# Antibody Fv variants against a Pedobacter RidA family protein

The target is a RidA family protein from Pedobacter: MDFKQTTMKKVKKSLLLLTLILFCSQAFAQQPAKAKKPFRDAVQAGGLLFVSGQLGLNSLVQGKDSFRDEVRNALGNVERILHENGLSLKNVVKVTVYLKKPKQFDVFNEVYLQQFSDPFPARTCVIVKDLVRHANIEISVVASTP

The starting Fv, with heavy (H:) and light (L:) chains each numbered sequentially: VH: QVQLQESGPGLVKPSETLSLTCTVSGFSLSLFNIHWVRQAPGKGLEWLGVIYSDRSTSYNTPFTSRLTISVDTSKNQFSLKLSSVTAADTAVYYCARLATGFGGHWGQGTLVTVSS VL: EIVLTQSPDFQSVTPKEKVTITCRASQSVFFNLHWYQQKPDQSPKLLIKHASELESGIPSRFSGSGSGTDFTLTINSLEAEDAATYYCQQYTTSLYTFGQGTKLEIK

Predicted starting complex, target first:
Amino acid sequence: MDFKQTTMKKVKKSLLLLTLILFCSQAFAQQPAKAKKPFRDAVQAGGLLFVSGQLGLNSLVQGKDSFRDEVRNALGNVERILHENGLSLKNVVKVTVYLKKPKQFDVFNEVYLQQFSDPFPARTCVIVKDLVRHANIEISVVASTP
Amino acid sequence: QVQLQESGPGLVKPSETLSLTCTVSGFSLSLFNIHWVRQAPGKGLEWLGVIYSDRSTSYNTPFTSRLTISVDTSKNQFSLKLSSVTAADTAVYYCARLATGFGGHWGQGTLVTVSS
Amino acid sequence: EIVLTQSPDFQSVTPKEKVTITCRASQSVFFNLHWYQQKPDQSPKLLIKHASELESGIPSRFSGSGSGTDFTLTINSLEAEDAATYYCQQYTTSLYTFGQGTKLEIK
């Protein structure tokens, strides 16, 4: 008698937990593409597309190459936003780069050259005291629209 | 003009160390990385590792205990050492400046045979 | 480790045909993929960089497309000199990898 009631309680708890897991999974799978925030990923004006500053902190694996991976992620995020707007890195006319340390410039340049080619965009690269979320790099671009 | 040229012995005995040199010209070592890639006869391309402009290295996982890549900037020479070789290490070995915004360049390759 | 799987492994082709070679990555590489051509007894030659950018000096019959996990190399009008083995290569992380190769032969 008591083991049947206990079994039903365990089944109900498992069903509730499974329902919560499924609900959370559906919520994450249906993440809002346009979550409200005080800025947009990109804004078009005057034949140009302005891309908000991108960080590269997504899915970082700690190790000796973490800054290279952070740069690749930041450029990848820029490139994704460009593609969502029908553009590619070939349309970029200006790149603005924020780094935390002068020593990071050569490694940034190495990764940059993997993704940009001639004709190269205009570029500004500066060293800043700190970046949001303690990132090591932030990149924004301006692209020309056809 | 960018050039890369591999050199070294064509025959290495089992259990010894394979040692190759890549001599480069026509580009700044401070801006570009050098990769080593090999190809066993009739097989595909296998990435071995890279030495970056800051002298740090990254090696393909199966080779981390046997592979050393280094550079002598005064001679424009990169070196590959692969210890404890077996017949499975028989391949054409390439050094390469893999693709960048300034293009990609490969050496002509050198065959290394591991045999008694 | 990111595994790149090419398809097909081998294809016998007729001149002037359109040829399509695919490369599938085990996880997203964004656009960080190159294509190489290798003729017998030669070093690999860069064809396409960064998924779709044609390398200087490569004929316009070659094109690349795709992003994320699925990539395509297209030869619009095959020429006899295009008989070669083709490799994709990713550079998303510090552990670079090549696909297993696709060999094209002329019928």

All structures and binding effects here are computed predictions, and none has been measured.

1. L:Thr92Ala, in CDR-L3, is predicted to boost binding greatly. The threonine only grazes target Arg72, as does the alanine, and L:Tyr96 loses its hydrogen bond to that arginine. These contacts do not explain the gain, though removing a β-branched side chain may let the loop settle more comfortably. This variant becomes the template, the design on which further substitutions are made.

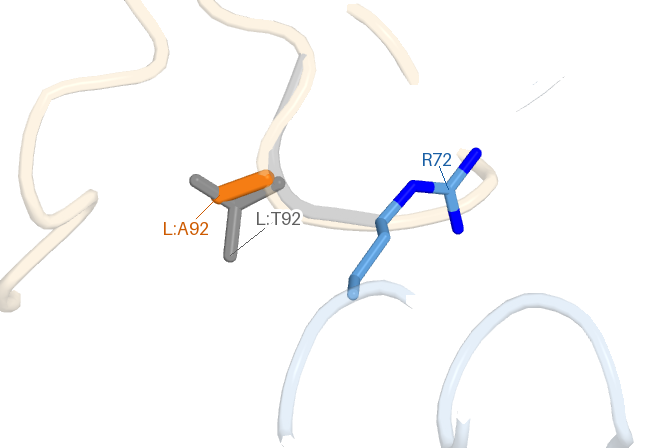
L:Thr92Ala beside target Arg72, with the old side chain gray, the new one orange and the target blue. Dashes in these pictures mark polar contacts in a single prediction; the text goes by what most predictions agree on, which may be fewer bonds.

2. Together, H:Ser56Asp in CDR-H2 and L:Phe30Leu in CDR-L1 are predicted to boost binding. The serine's hydrogen bond to target Arg68 gives way to a glancing contact from the aspartate. The leucine brushes target Gly76 and Arg80, whereas the phenylalanine has no consistent partner. An acid near an arginine could help electrostatically, but neither substitution can be credited alone. Both enter the template.

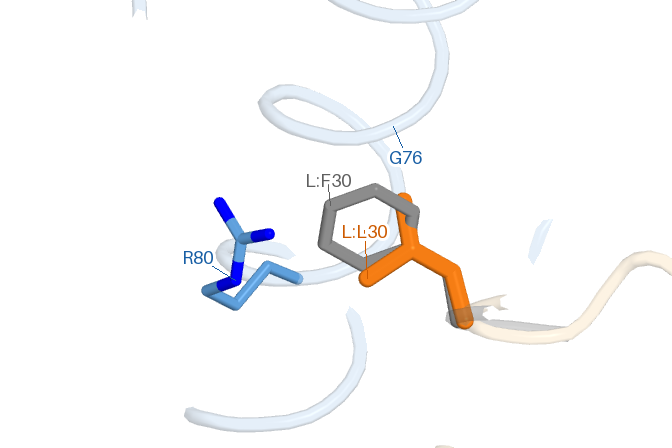
L:Phe30Leu with target Gly76 and Arg80.

3. L:His50Tyr, in CDR-L2, sharply diminishes predicted binding. The histidine hydrogen-bonds to target Glu79 and rests against both Glu79 and Gln115. With tyrosine, the Fv cannot be placed reliably on the target, perhaps because the longer ring does not fit where the imidazole makes its bond. The template keeps histidine.

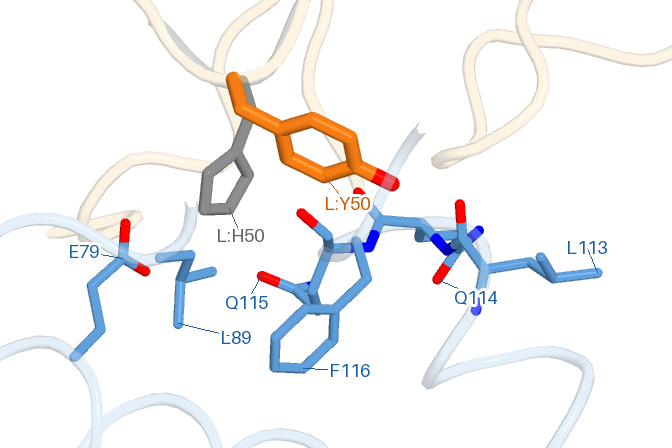
L:His50Tyr overlaid on the template's pose, with target residues including Glu79, Gln114 and Gln115.

4. With H:Gly101Tyr in CDR-H3, binding is predicted to diminish greatly. The glycine makes a main-chain hydrogen bond with the backbone of target Leu113, while the variant has no well-defined binding mode. Such a close approach of two backbones probably leaves little room for an aromatic ring. Glycine stays.

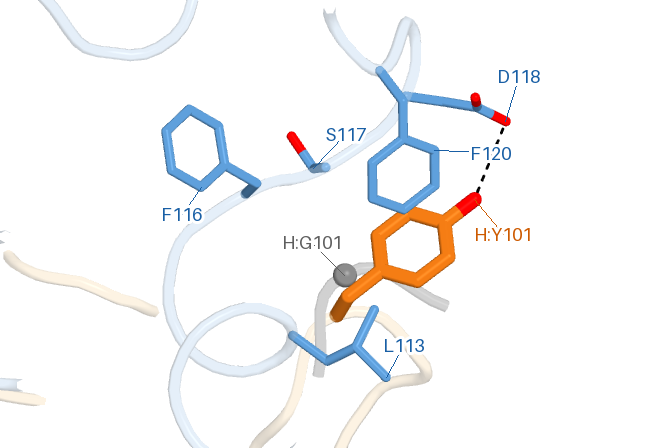
H:Gly101Tyr amid target Leu113, Phe116, Ser117, Asp118 and Phe120.

5. L:His50Asn is predicted to diminish binding. Asparagine bonds to the backbone of target Gln115, but gives up the histidine's packing and its hydrogen bond to target Glu79. L:Tyr91 also loses its bond to the target's Gln114 backbone. Since both a smaller and a larger side chain fall short, histidine seems to offer a suitable combination of reach and polarity, and it is retained.

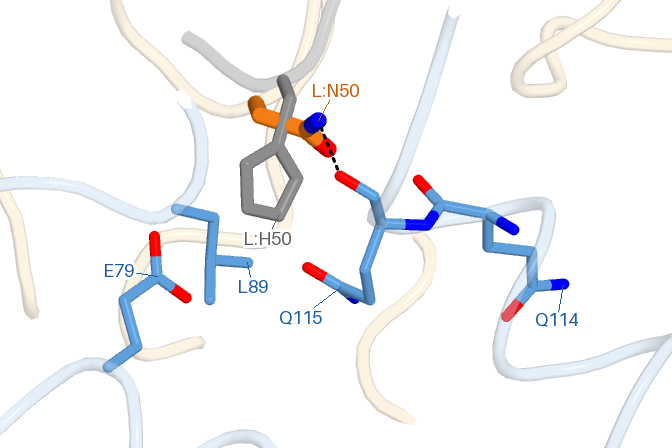
L:His50Asn with target Glu79, Leu89, Gln114 and Gln115.

6. In CDR-H2, H:Tyr52Glu is expected to diminish binding severely. The tyrosine lies against target Arg68 and Glu110, and with glutamate no dependable complex emerges. A carboxylate could in principle pair with the arginine, but losing the broad ring and placing an acid near Glu110 probably cost more. The template is unchanged.

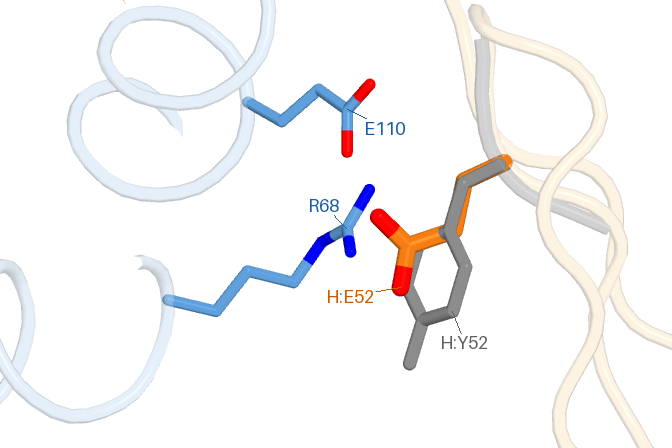
H:Tyr52Glu superimposed on the template's pose, beside target Arg68 and Glu110.

7. H:Gly101Gln diminishes predicted binding. Glutamine keeps the backbone bond to target Leu113, lies along the stretch from Leu113 to Ser117 and bonds to the Gln115 backbone. The light chain picks up contacts with target Asp69, Arg72 and Gly76, while L:Tyr91 loses its bond to the target's Gln114 backbone. The added contacts bring no net benefit. Taken with the tyrosine variant, this suggests that the loop favors glycine's small size or conformational freedom, and glycine remains.

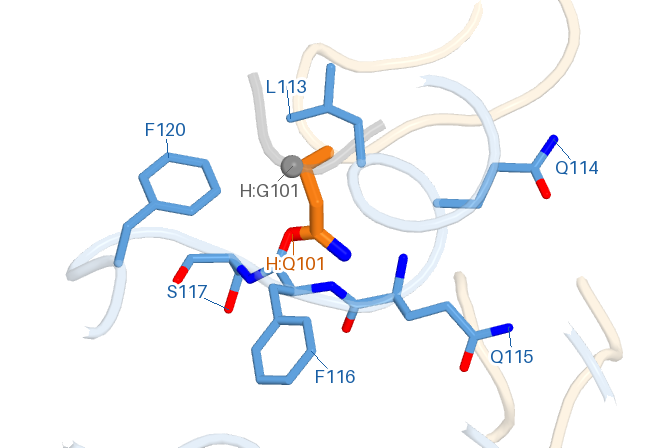
H:Gly101Gln alongside target Leu113 through Ser117 and Phe120.

8. H:Ser30Ile, in CDR-H1, leaves predicted binding essentially unchanged. Serine only skims target Asp106, and isoleucine makes no lasting contact. The position appears to lie at the rim, where neither side chain contributes much. The substitution is not carried forward.

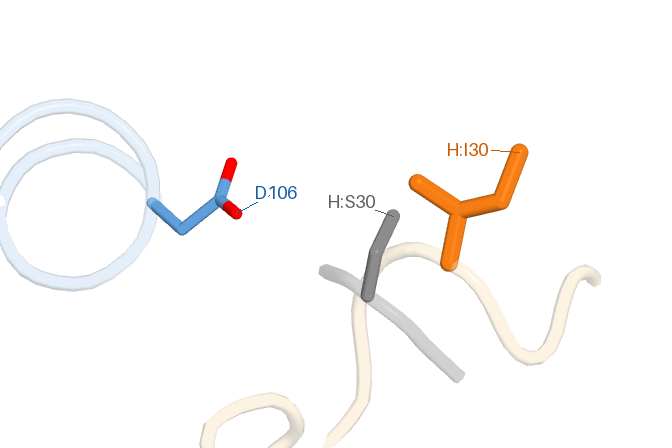
H:Ser30Ile near target Asp106.

9. Combining H:Leu31Arg in CDR-H1 with L:Tyr96Phe in CDR-L3 is predicted to diminish binding greatly. In the template, the leucine sits against target Asn109 and Leu113, and the tyrosine hydrogen-bonds to target Gln114. The variant's position on the target is too uncertain to read contacts from. A charge in place of nonpolar packing, the missing hydroxyl, or both could be responsible. Neither substitution is kept.

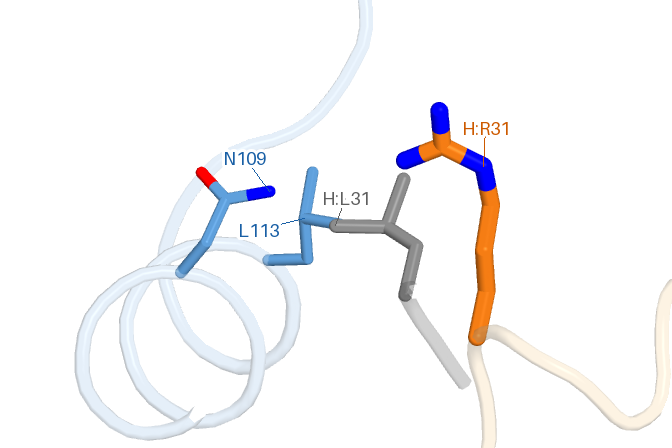
H:Leu31Arg with target Asn109 and Leu113.

10. Binding is predicted to diminish with L:Glu53His in CDR-L2. Glutamate leans on target Lys90 and hydrogen-bonds to target Ser117. Histidine touches both but loses the bond, and a new backbone bond from L:Tyr91 to target Arg72 does not compensate. An acid probably suits this spot because it can accept a hydrogen bond while complementing the lysine's charge. The template retains glutamate.

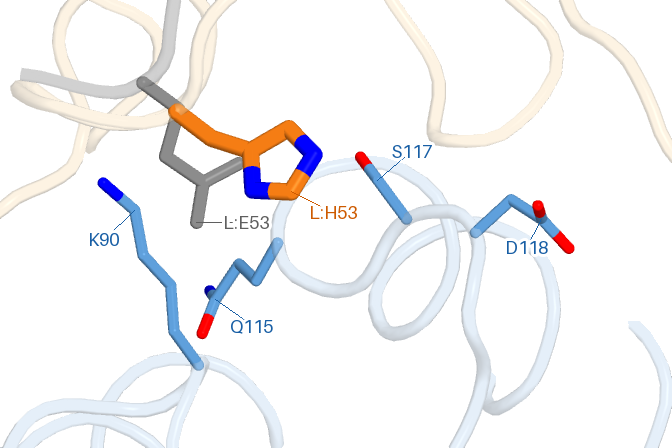
L:Glu53His among target Lys90, Gln115, Ser117 and Asp118.

11. L:Thr93Glu, in CDR-L3, is predicted to diminish binding. Threonine has only marginal contact with target Arg72, and glutamate just reaches both Arg72 and Asp69 without forming a salt bridge. The new charge may pay for approaching the aspartate while gaining little from the arginine. This variant is set aside.

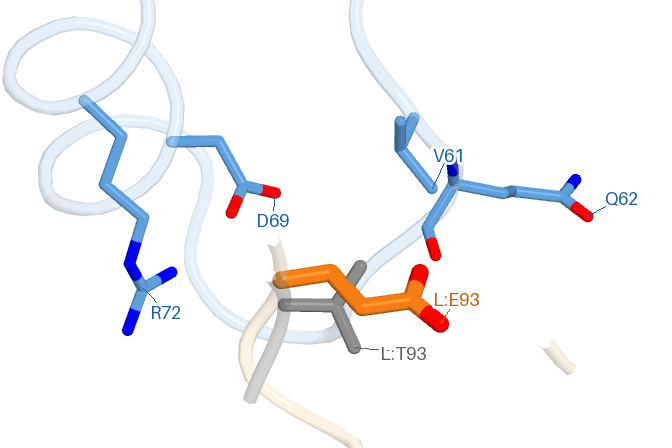
L:Thr93Glu with target Val61, Gln62, Asp69 and Arg72.

12. H:Leu31Lys, paired with L:Asn32Leu in CDR-L1, diminishes modeled binding. Lysine gives up the packing against target Asn109 and Leu113 and finds no stable replacement. L:Leu32 rests on target Arg72 and Gln115 but lacks the asparagine's hydrogen bond to Gln115. Elsewhere, H:Asp54 loses its salt bridge to target Arg68, while L:Tyr91 gains a backbone bond to target Arg72. The cost cannot be assigned to either substitution, and both are dropped.

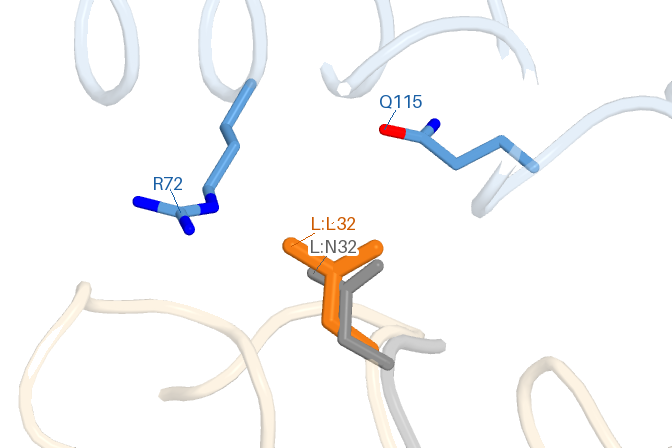
L:Asn32Leu beside target Arg72 and Gln115.

13. L:Asn32Tyr is expected to diminish binding. Like asparagine, tyrosine hydrogen-bonds to target Gln115, and it also bonds to the target's Arg72 backbone and packs against both residues. L:Leu30 and L:Tyr91 gain contacts with target Leu60 and Arg72 respectively, while L:Glu53 loses its packing against target Lys90. The contacts offer no clear explanation, although accommodating the ring may strain the fit. Asparagine stays in the template.

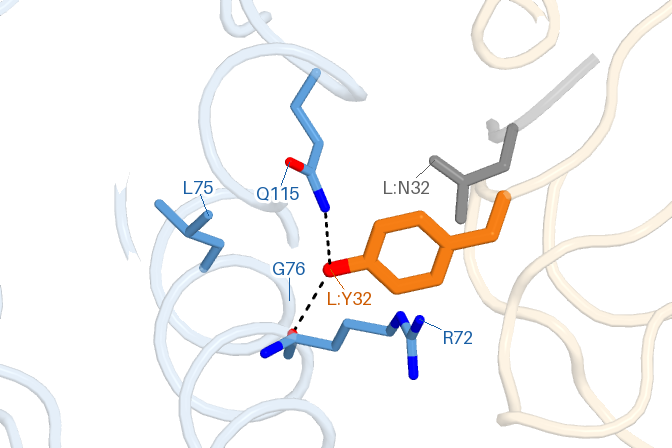
L:Asn32Tyr with target Arg72, Leu75, Gly76 and Gln115.

14. L:Thr93Ser makes no appreciable difference to predicted binding. Both side chains merely brush target Arg72. The threonine's methyl group thus seems dispensable, which points to charge or length as the problem with glutamate here. The template keeps threonine.

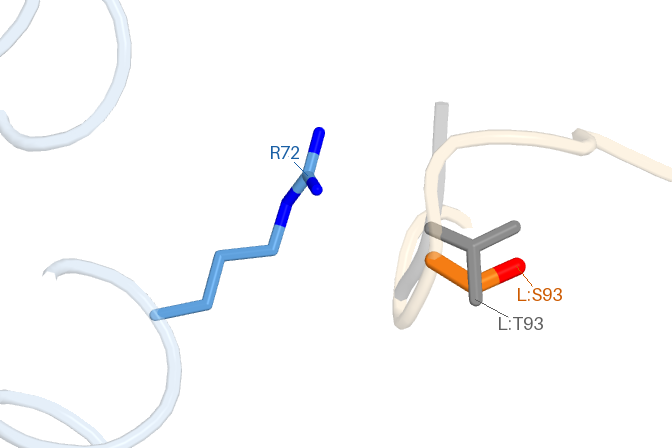
L:Thr93Ser next to target Arg72.

15. H:Asn33Gly, in CDR-H1, is predicted to boost binding. Asparagine packs against target Glu110 and hydrogen-bonds to it, whereas glycine bonds to it through the main chain. Removing the side chain plausibly lets the carboxylate settle against the loop's backbone. L:Ser94 also gains a hydrogen bond to target Arg72. This variant becomes the template.

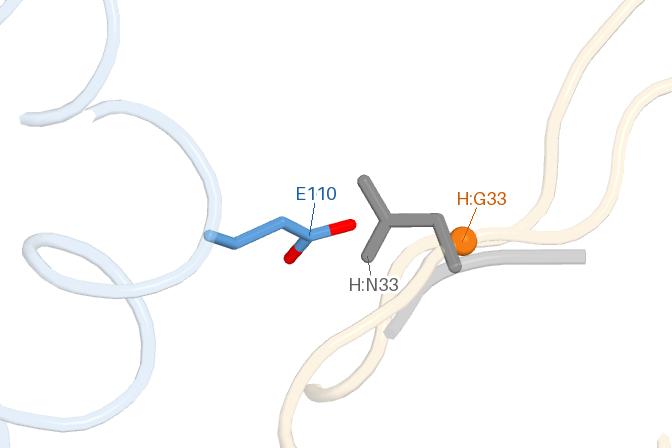
H:Asn33Gly with target Glu110.

16. In CDR-L3, L:Ser94Asp boosts predicted binding. The serine's hydrogen bond to target Arg72 becomes a salt bridge, which apparently outweighs the like charge of nearby target Asp69. Glutamate at the adjacent binder position approaches the same pair without making that bridge. H:Ala99 and L:Leu30 now pack against target Gln114 and Leu60 respectively, and H:Gly101 adds a main-chain bond to target Asp118. Hydrogen bonds from L:His50 to target Gln115 and from L:Tyr91 to the target's Gln114 backbone are lost. The substitution is kept.

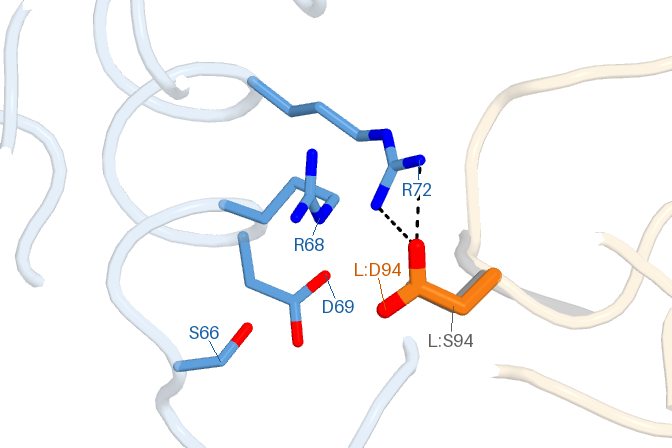
L:Ser94Asp among target Ser66, Arg68, Asp69 and Arg72.

The best design of the series carries H:Asn33Gly, H:Ser56Asp, L:Phe30Leu, L:Thr92Ala and L:Ser94Asp. It is predicted to bind far better than the starting Fv, and its interface is modeled with confidence.

Its sequence is: VH: QVQLQESGPGLVKPSETLSLTCTVSGFSLSLFGIHWVRQAPGKGLEWLGVIYSDRDTSYNTPFTSRLTISVDTSKNQFSLKLSSVTAADTAVYYCARLATGFGGHWGQGTLVTVSS VL: EIVLTQSPDFQSVTPKEKVTITCRASQSVLFNLHWYQQKPDQSPKLLIKHASELESGIPSRFSGSGSGTDFTLTINSLEAEDAATYYCQQYATDLYTFGQGTKLEIK

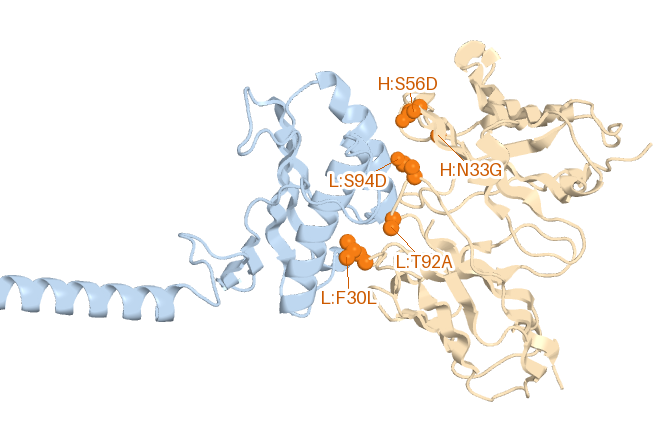
The whole final complex, with the target pale blue, the Fv pale orange and side chains that differ from the start as orange spheres.

Against this target, the predictions favor a heavy chain that brings its backbone close. H:Gly33 bonds to target Glu110, and H:Gly101 to the target's main chain at Leu113 and Asp118. Nonpolar and aromatic side chains surround these bonds: H:Leu31 and H:Phe102 cover target Leu113, and H:Tyr52 lies across target Arg68 and Glu110.

Acids are favored where they pair directly with the target's basic residues, as H:Asp54 does with Arg68, L:Glu53 with Lys90 and L:Asp94 with Arg72. The light chain also does best with modestly sized polar side chains at L:His50 and L:Asn32, bonding to target Glu79 and Gln115 respectively. L:Ala92 is strongly preferred to threonine despite making little contact. L:Tyr96 bonds to target Arg72 and Gln114, though its contribution, like that of H:Leu31, is never isolated.

The predictions argue against bulk at H:Gly101, tyrosine at L:His50 or L:Asn32, glutamate at H:Tyr52 or L:Thr93, and substitutions that give up the hydrogen bonds to target Glu79 or Ser117. On this surface they favor a close fit and well-placed charges over larger side chains that simply touch more of the target.